# Mutating a minibinder against a bacterial cupin

The target is a bacterial cupin: MSDKAPAGAPPAESAVPPEAPVLDPAAIGAKLGATDYPEPFRAAVAGRLRKRLGNPLGITSFGVNLTRLEPGAASALRHWHTRQDEFVYVLDGELTLVTDAGETVLRPGMCAGFPAGRPDGHQLVNRSDEPATYLEVGDRTAGDEAHYPDEDLRYDSVTDLFTHRDGTPW

The starting minibinder is: SDEEIDKAIQAEIRVALARLAKENPDADNLALVDLLMAEVKKIRKRFGATKKQSEKARNFAYVLAADYLERVEEEENQQ

Predicted complex (target, then binder):
Amino acid sequence: MSDKAPAGAPPAESAVPPEAPVLDPAAIGAKLGATDYPEPFRAAVAGRLRKRLGNPLGITSFGVNLTRLEPGAASALRHWHTRQDEFVYVLDGELTLVTDAGETVLRPGMCAGFPAGRPDGHQLVNRSDEPATYLEVGDRTAGDEAHYPDEDLRYDSVTDLFTHRDGTPW
Amino acid sequence: SDEEIDKAIQAEIRVALARLAKENPDADNLALVDLLMAEVKKIRKRFGATKKQSEKARNFAYVLAADYLERVEEEENQQ
């Protein structure tokens, strides 16, 4: 799940893998702006089109998503994870990476990595006038928390709850 | 006024989505979004939309399309 982690949790019920270990992303429906963020944060991922690749292939140790950001859209609220690594690879278009250090333009063929436990929030934003597509990978290490430097928001993967920073529910 | 222009753009986006959905019943979600955003670009140009108005128009379209696609999926799951 993009709002909690790019990897997302495995389905509650086991997925049946395809007969071959191959999947054509054209055969998968993209989810537009789907989010578990509480109000008032739900609009943060408007214009994000995500296809899960890993889950239908039966991969459980990490998530793999093919994600398109429409002009003006963001990958997520700016965040970092205590226990889960993230990796992104730009396939098409131009994306802006936002970190504590500022903004960096990523072009096709460029990648970025976000090691667990580094408290430098990251986010991709499409500041261009054209769609952009990237591959995102995230591990599913248990006990993770997501921290949001710019928002009064926290996610705890053990409880599966979004809270204020003080732990109270949204 | 700027508020009147925003409302007019939004009204045209609603009409465009309804038309595109009817005309393209086999389009998947990506294709429908592509078609809609091409129309939104034409609408923005026709109204001479500012950068701020264009951002509002795109965001309105994303939310409108997401709501529509979610309703379609729910209806298909009930069949």

Nobody has measured binding here, so every structure and outcome below is a computed prediction.

## Round 1: L69I

Binder L69, on helix 3, rests against target L32, and the mutation swaps it for its isomer isoleucine. For the L69I variant, predicted binding strength shrinks sharply, and no reliable bound pose emerges. Isoleucine branches closer to the backbone, which may suit both the helix and the fit against L32 less well. The starting design remains the template.

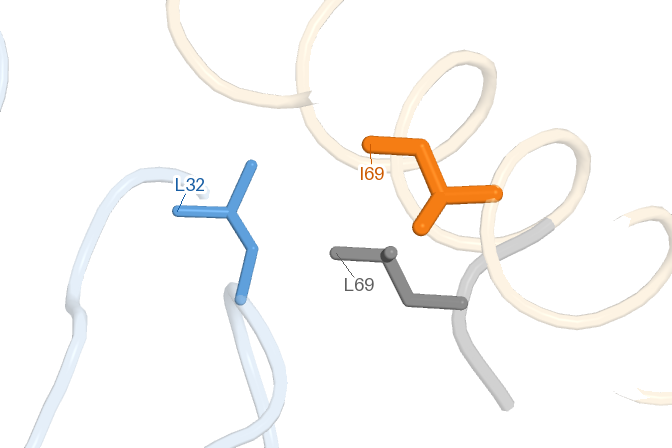
L69I beside target L32, with the old side chain in gray, the new one in orange and target residues in blue. The close-ups each come from a single predicted structure, whose polar contacts are dashed; the description keeps to bonds found in a majority of the models.

## Round 2: A65L

Binder A65, one turn earlier, only grazes target L32. With leucine here, modelled engagement of the target intensifies. L65 packs against L32, probably because the longer hydrophobic side chain fills space that alanine leaves open. A65L joins the template.

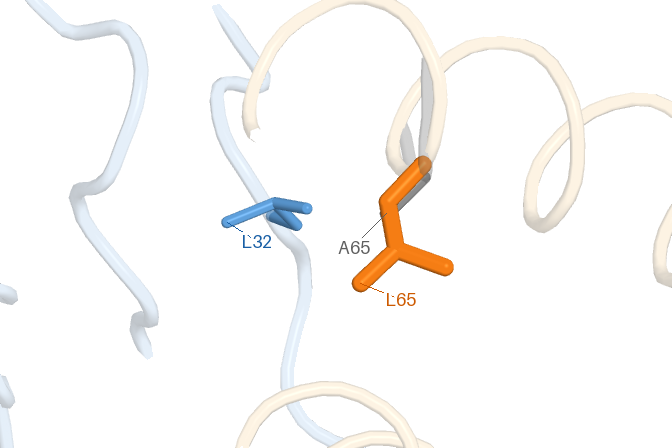
A65L next to target L32.

## Round 3: D34Y

On helix 2, binder D34 forms a salt bridge with target R68 while lying near the like-charged target E70. Introducing D34Y is predicted to lower binding greatly. Tyrosine hydrogen-bonds to R68 and packs against it, but the charge pair is gone, and binder L30 loses touch with target L49. Neutral contacts seem a poor substitute for the salt bridge, so D34 stays.

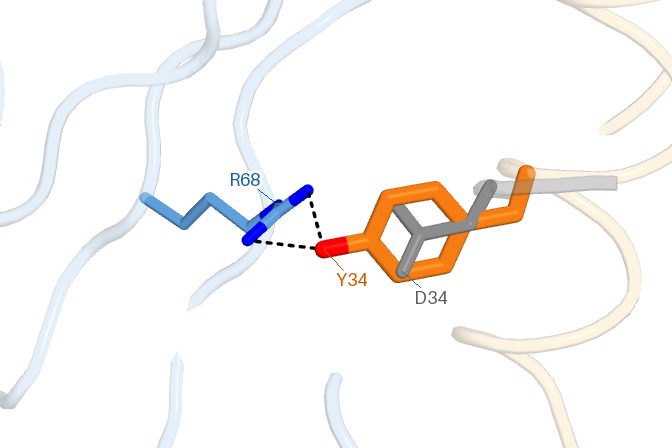
D34Y with target R68.

## Round 4: N29P

Binder N29, also on helix 2, hydrogen-bonds to the backbone of target A30. If proline takes its place, binding is expected to weaken severely. P29 makes no lasting contact, plausibly because it has no hydrogen-bond donor. Binder R58 gains contacts with target P71, but binder V33, L69 and E73 let go of target L49, L32 and K31 respectively, suggesting that the whole binder shifts. The template keeps N29.

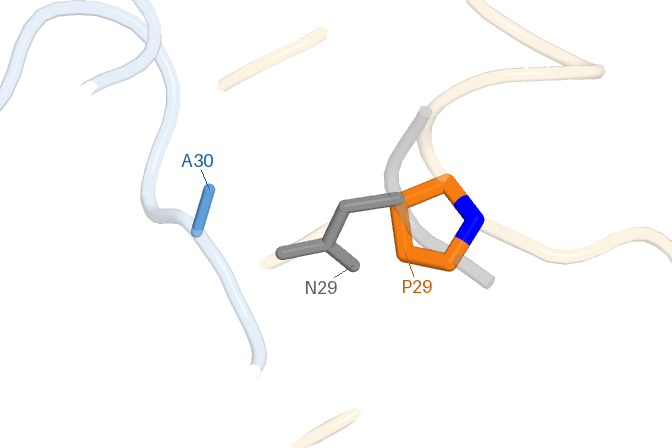
N29P near target A30.

## Round 5: L30R

In the template, L30 on helix 2 lies against target A30, L49 and R68. For the L30R variant, computed binding strength falls steeply. Arginine still touches L49 and R68, and binder V33 picks up target L32, but the A30 contact disappears and a positive charge now sits beside R68. Repulsion is the likely cost, and the mutation is dropped.

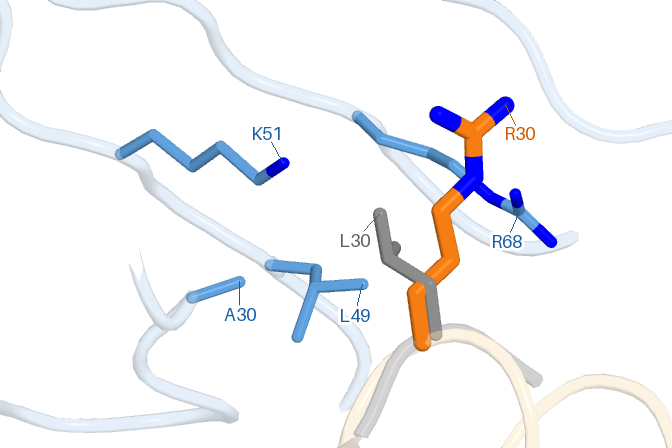
L30R among target A30, L49, K51 and R68.

## Round 6: L65Y

Binder L65, which packs against target L32, becomes tyrosine. Predicted engagement wanes dramatically, leaving no trustworthy pose to inspect. Since leucine outperforms both alanine and tyrosine, the site may want a medium-sized aliphatic group and lack room for a ring. L65 is retained.

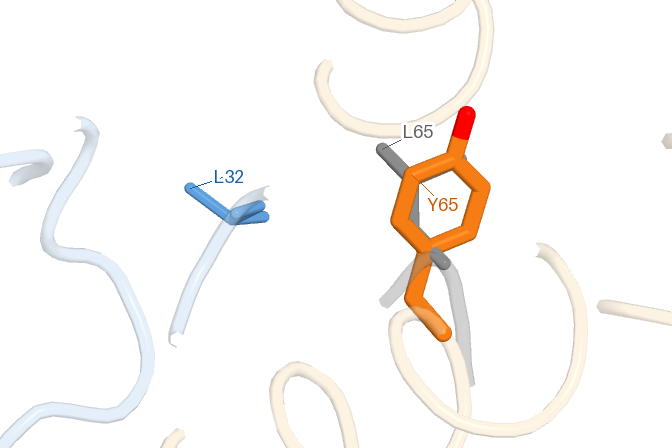
L65Y beside target L32.

## Round 7: A66D and E73K

Two binder residues on helix 3 change together: A66, which touches target L32, and E73, which pairs with target K31. Introducing A66D and E73K lowers predicted binding by a wide margin, and the complex cannot be placed with confidence. An acid beside L32 and a lysine facing K31 could each be harmful, but their effects cannot be separated. Neither is kept.

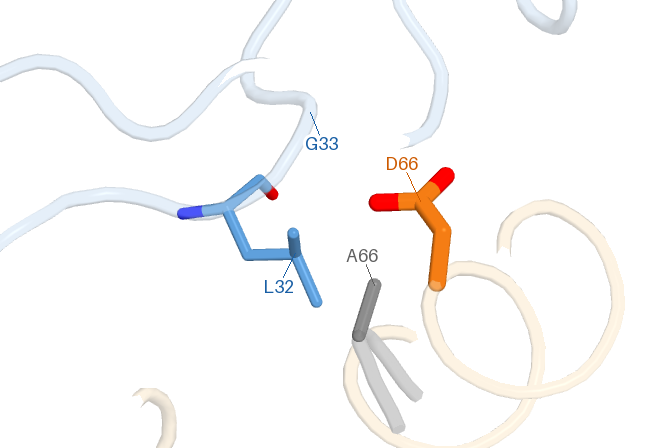
A66D with target L32 and G33.

## Round 8: N59Q

Binder N59, on helix 3, has no consistent contact with the target. If it is lengthened to glutamine, binding is predicted to improve. Q59 hydrogen-bonds to the backbone of target A43, so the extra methylene probably brings the amide within reach. N59Q enters the template alongside A65L.

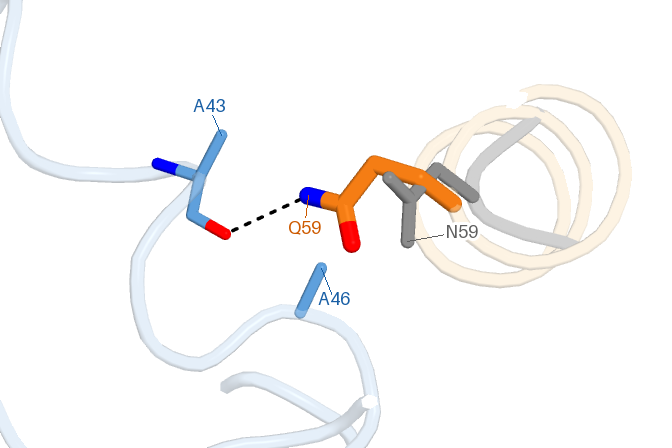
N59Q near target A43 and A46.

## Round 9: L30E

Binder L30, still against target A30, L49 and R68, now becomes glutamate. For this variant, modelled binding strength grows. E30 keeps the A30 contact and trades the other two for a salt bridge with target K51. Together with the arginine result, this suggests that the basic patch formed by K51 and R68 prefers a negative partner. L30E is carried forward.

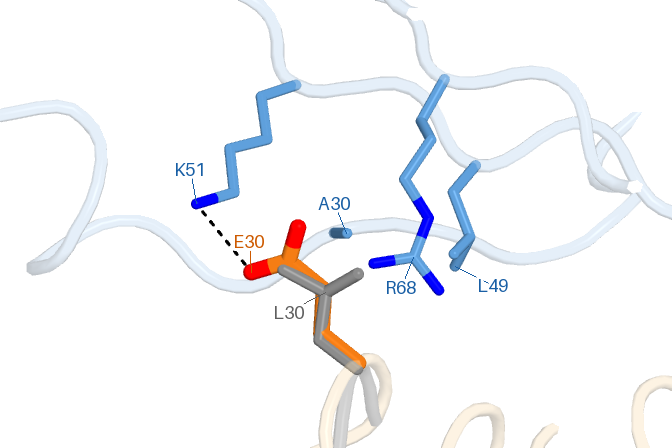
L30E among target A30, L49, K51 and R68.

## Round 10: E30L and Y62E

Binder E30, which touches target A30 and pairs with K51, reverts to leucine. Meanwhile glutamate replaces binder Y62, a helix 3 residue that lies across target A46, G47 and E70 and hydrogen-bonds to the P71 backbone. Computed engagement by the double variant drops steeply, with no dependable pose.

The reversion merely restores the previous template, and the size of the loss suggests that Y62E adds damage of its own. It removes the ring and could put an acid near target E70. Both mutations are discarded.

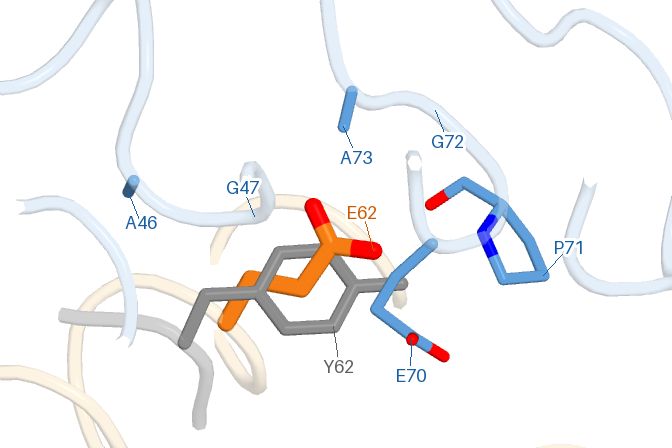
Y62E with target A46, G47, E70, P71, G72 and A73.

## Round 11: R58Y

Binder R58, on helix 3, just brushes target P71. Introducing R58Y is expected to lower binding. Tyrosine finds no steady partner, and binder E30 loses its packing against target A30. These small contact changes do not clearly explain the result. R58 stays.

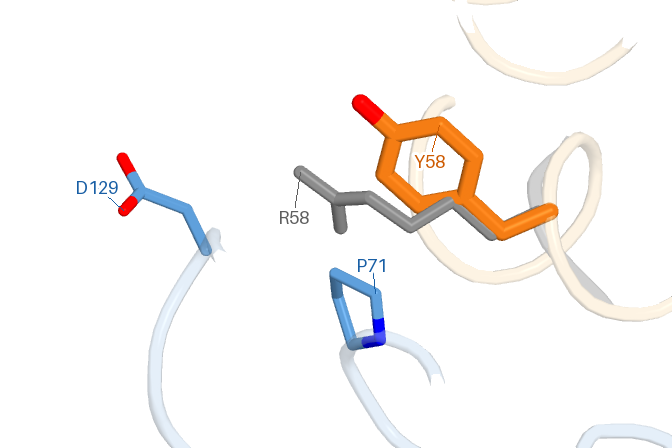
R58Y near target P71 and D129.

## Round 12: Y62T

Binder Y62, with its contacts to target A46, G47, E70 and P71, now changes alone. If threonine goes in, predicted binding weakens. T62 still reaches A46 and G47 but loses the E70 packing and the hydrogen bond to P71.

Elsewhere, binder E30 moves from target A30 to L49 and R68, binder V63 meets target A46, and binder V33 leaves target L49. This rearrangement apparently cannot make up for tyrosine's reach, and the template keeps Y62.

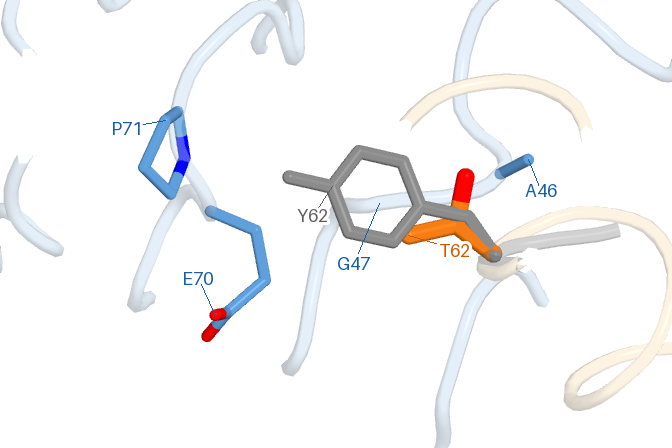
Y62T with target A46, G47, E70 and P71.

## Round 13: V33Y

Binder V33, on helix 2, nestles among target L32, L49 and E70. For the V33Y variant, expected binding strength shrinks drastically, and no convincing complex forms. The likeliest reading is that tyrosine is too bulky for a space that valine already fills. V33 remains.

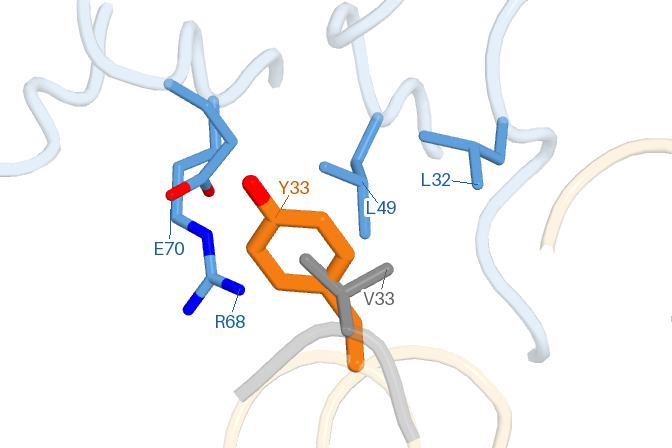
V33Y among target L32, L49, R68 and E70.

## Round 14: N29E

Glutamate replaces binder N29, the hydrogen-bond partner of the target A30 backbone. Modelled engagement wanes. E29 bonds instead to the backbone of target K31 and L32. Both proline and glutamate give up the A30 bond, which suggests that asparagine's ability to donate a hydrogen bond matters here. The template is unchanged.

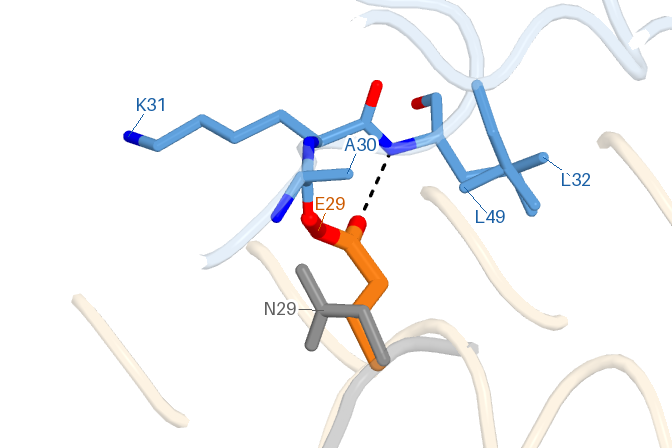
N29E beside target A30, K31, L32 and L49.

## Round 15: E30D

Binder E30, which packs against target A30 and pairs with K51, is shortened by one methylene. Introducing E30D lowers computed binding. Aspartate preserves the salt bridge but touches target L49 instead of A30. Charge alone seems insufficient, and glutamate's length may allow better geometry. E30 is kept.

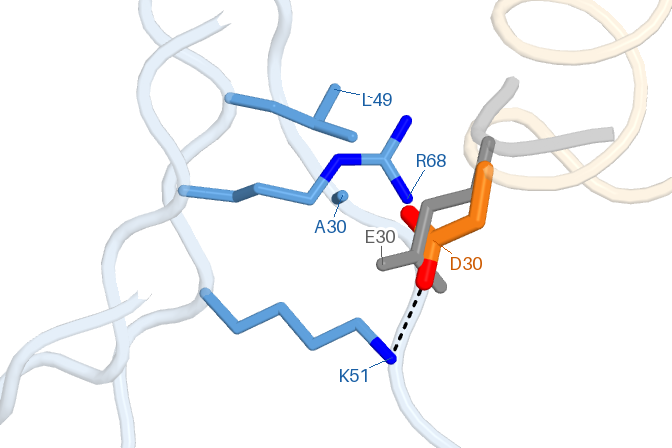
E30D among target A30, L49, K51 and R68.

## Round 16: D34Q

Binder D34, paired with target R68 and close to target E70, becomes a neutral amide. With D34Q in the binder, binding is predicted to weaken. Glutamine holds no stable contact with the target. As with tyrosine, losing the salt bridge appears to cost more than is gained by easing repulsion from E70, so D34 stays.

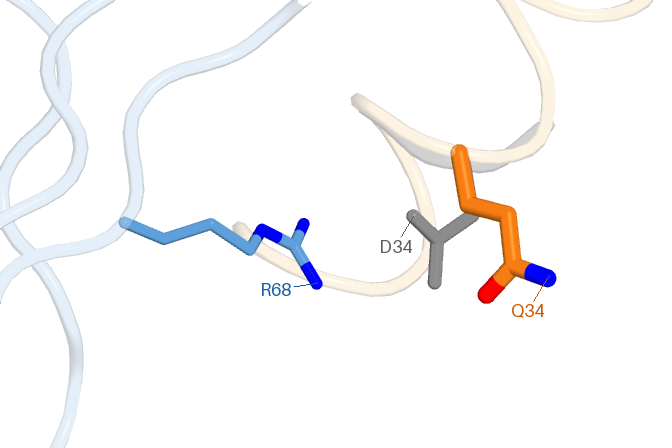
D34Q next to target R68.

## Round 17: E55R and A66R

Two helix 3 residues become arginine: binder E55, which has no regular target contact, and binder A66, which touches target L32. For this double variant, predicted binding strength grows.

R66 packs against target L32 and G33 and hydrogen-bonds to the backbone of target R42, despite their like charges. The binder's own E70 also gains a salt bridge with R42, which may offset that repulsion. R55 finds no steady partner, so the contacts point toward position 66, but neither mutation is tested alone and E55R could contribute indirectly. Both join the template.

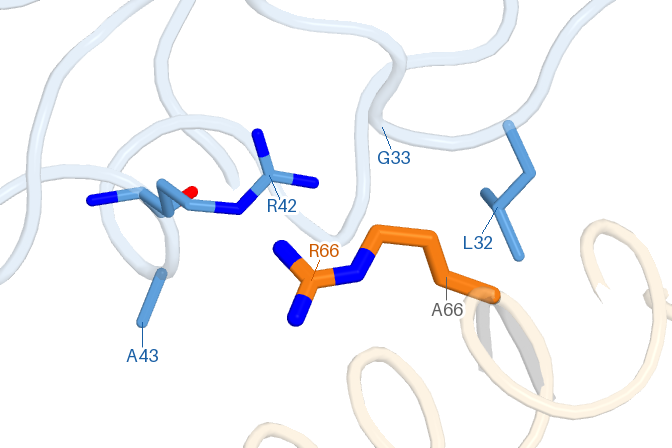
A66R with target L32, G33, R42 and A43.

## Round 18: R58M

Binder R58, in glancing contact with target P71, becomes methionine. Modelled engagement persists essentially unchanged. M58 skims P71 just as lightly, suggesting that the positive charge contributes little. The template keeps R58.

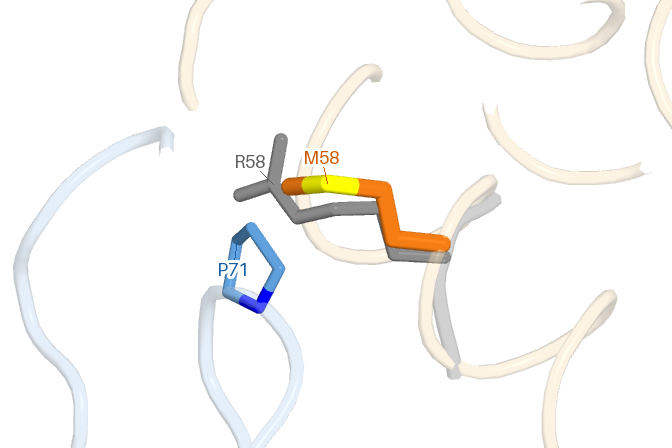
R58M near target P71.

## The final design

The best design carries L30E, E55R, N59Q, A65L and A66R. Its interface is modelled with confidence, and it is predicted to bind far better than the starting design.

Its sequence is: SDEEIDKAIQAEIRVALARLAKENPDADNEALVDLLMAEVKKIRKRFGATKKQSRKARQFAYVLLRDYLERVEEEENQQ

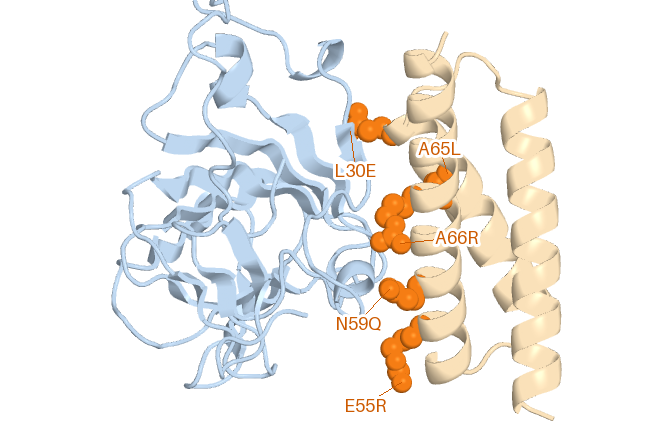
The final complex, with the target in pale blue, the binder in pale orange and the side chains that differ from the start as orange spheres.

## What this target wants from a binder

The predictions favor close aliphatic packing around target L32, supplied by binder V33, L65, L69 and the stem of R66. Shape appears to matter as much as hydrophobicity, since tyrosine at 33 or 65 and isoleucine at 69 all fare very poorly.

Around that patch, they favor complementary charges: binder E30 with target K51, binder D34 with target R68, binder E70 with target R42, and binder E73 with target K31. The first two have the best support, because single mutations probe them. Avoid arginine or the shorter aspartate at 30, and avoid neutralizing 34.

They also favor side chains that reach the target's backbone, with binder N29, Q59, Y62 and R66 bonding to target A30, A43, P71 and R42 respectively. That means asparagine rather than proline or glutamate at 29, the longer amide at 59, and the full tyrosine at 62. Arginine at 66 is supported only together with R55, just as A66D is disfavored only together with E73K. Binder position 58 looks peripheral and accepts methionine, although tyrosine lowers predicted binding even there.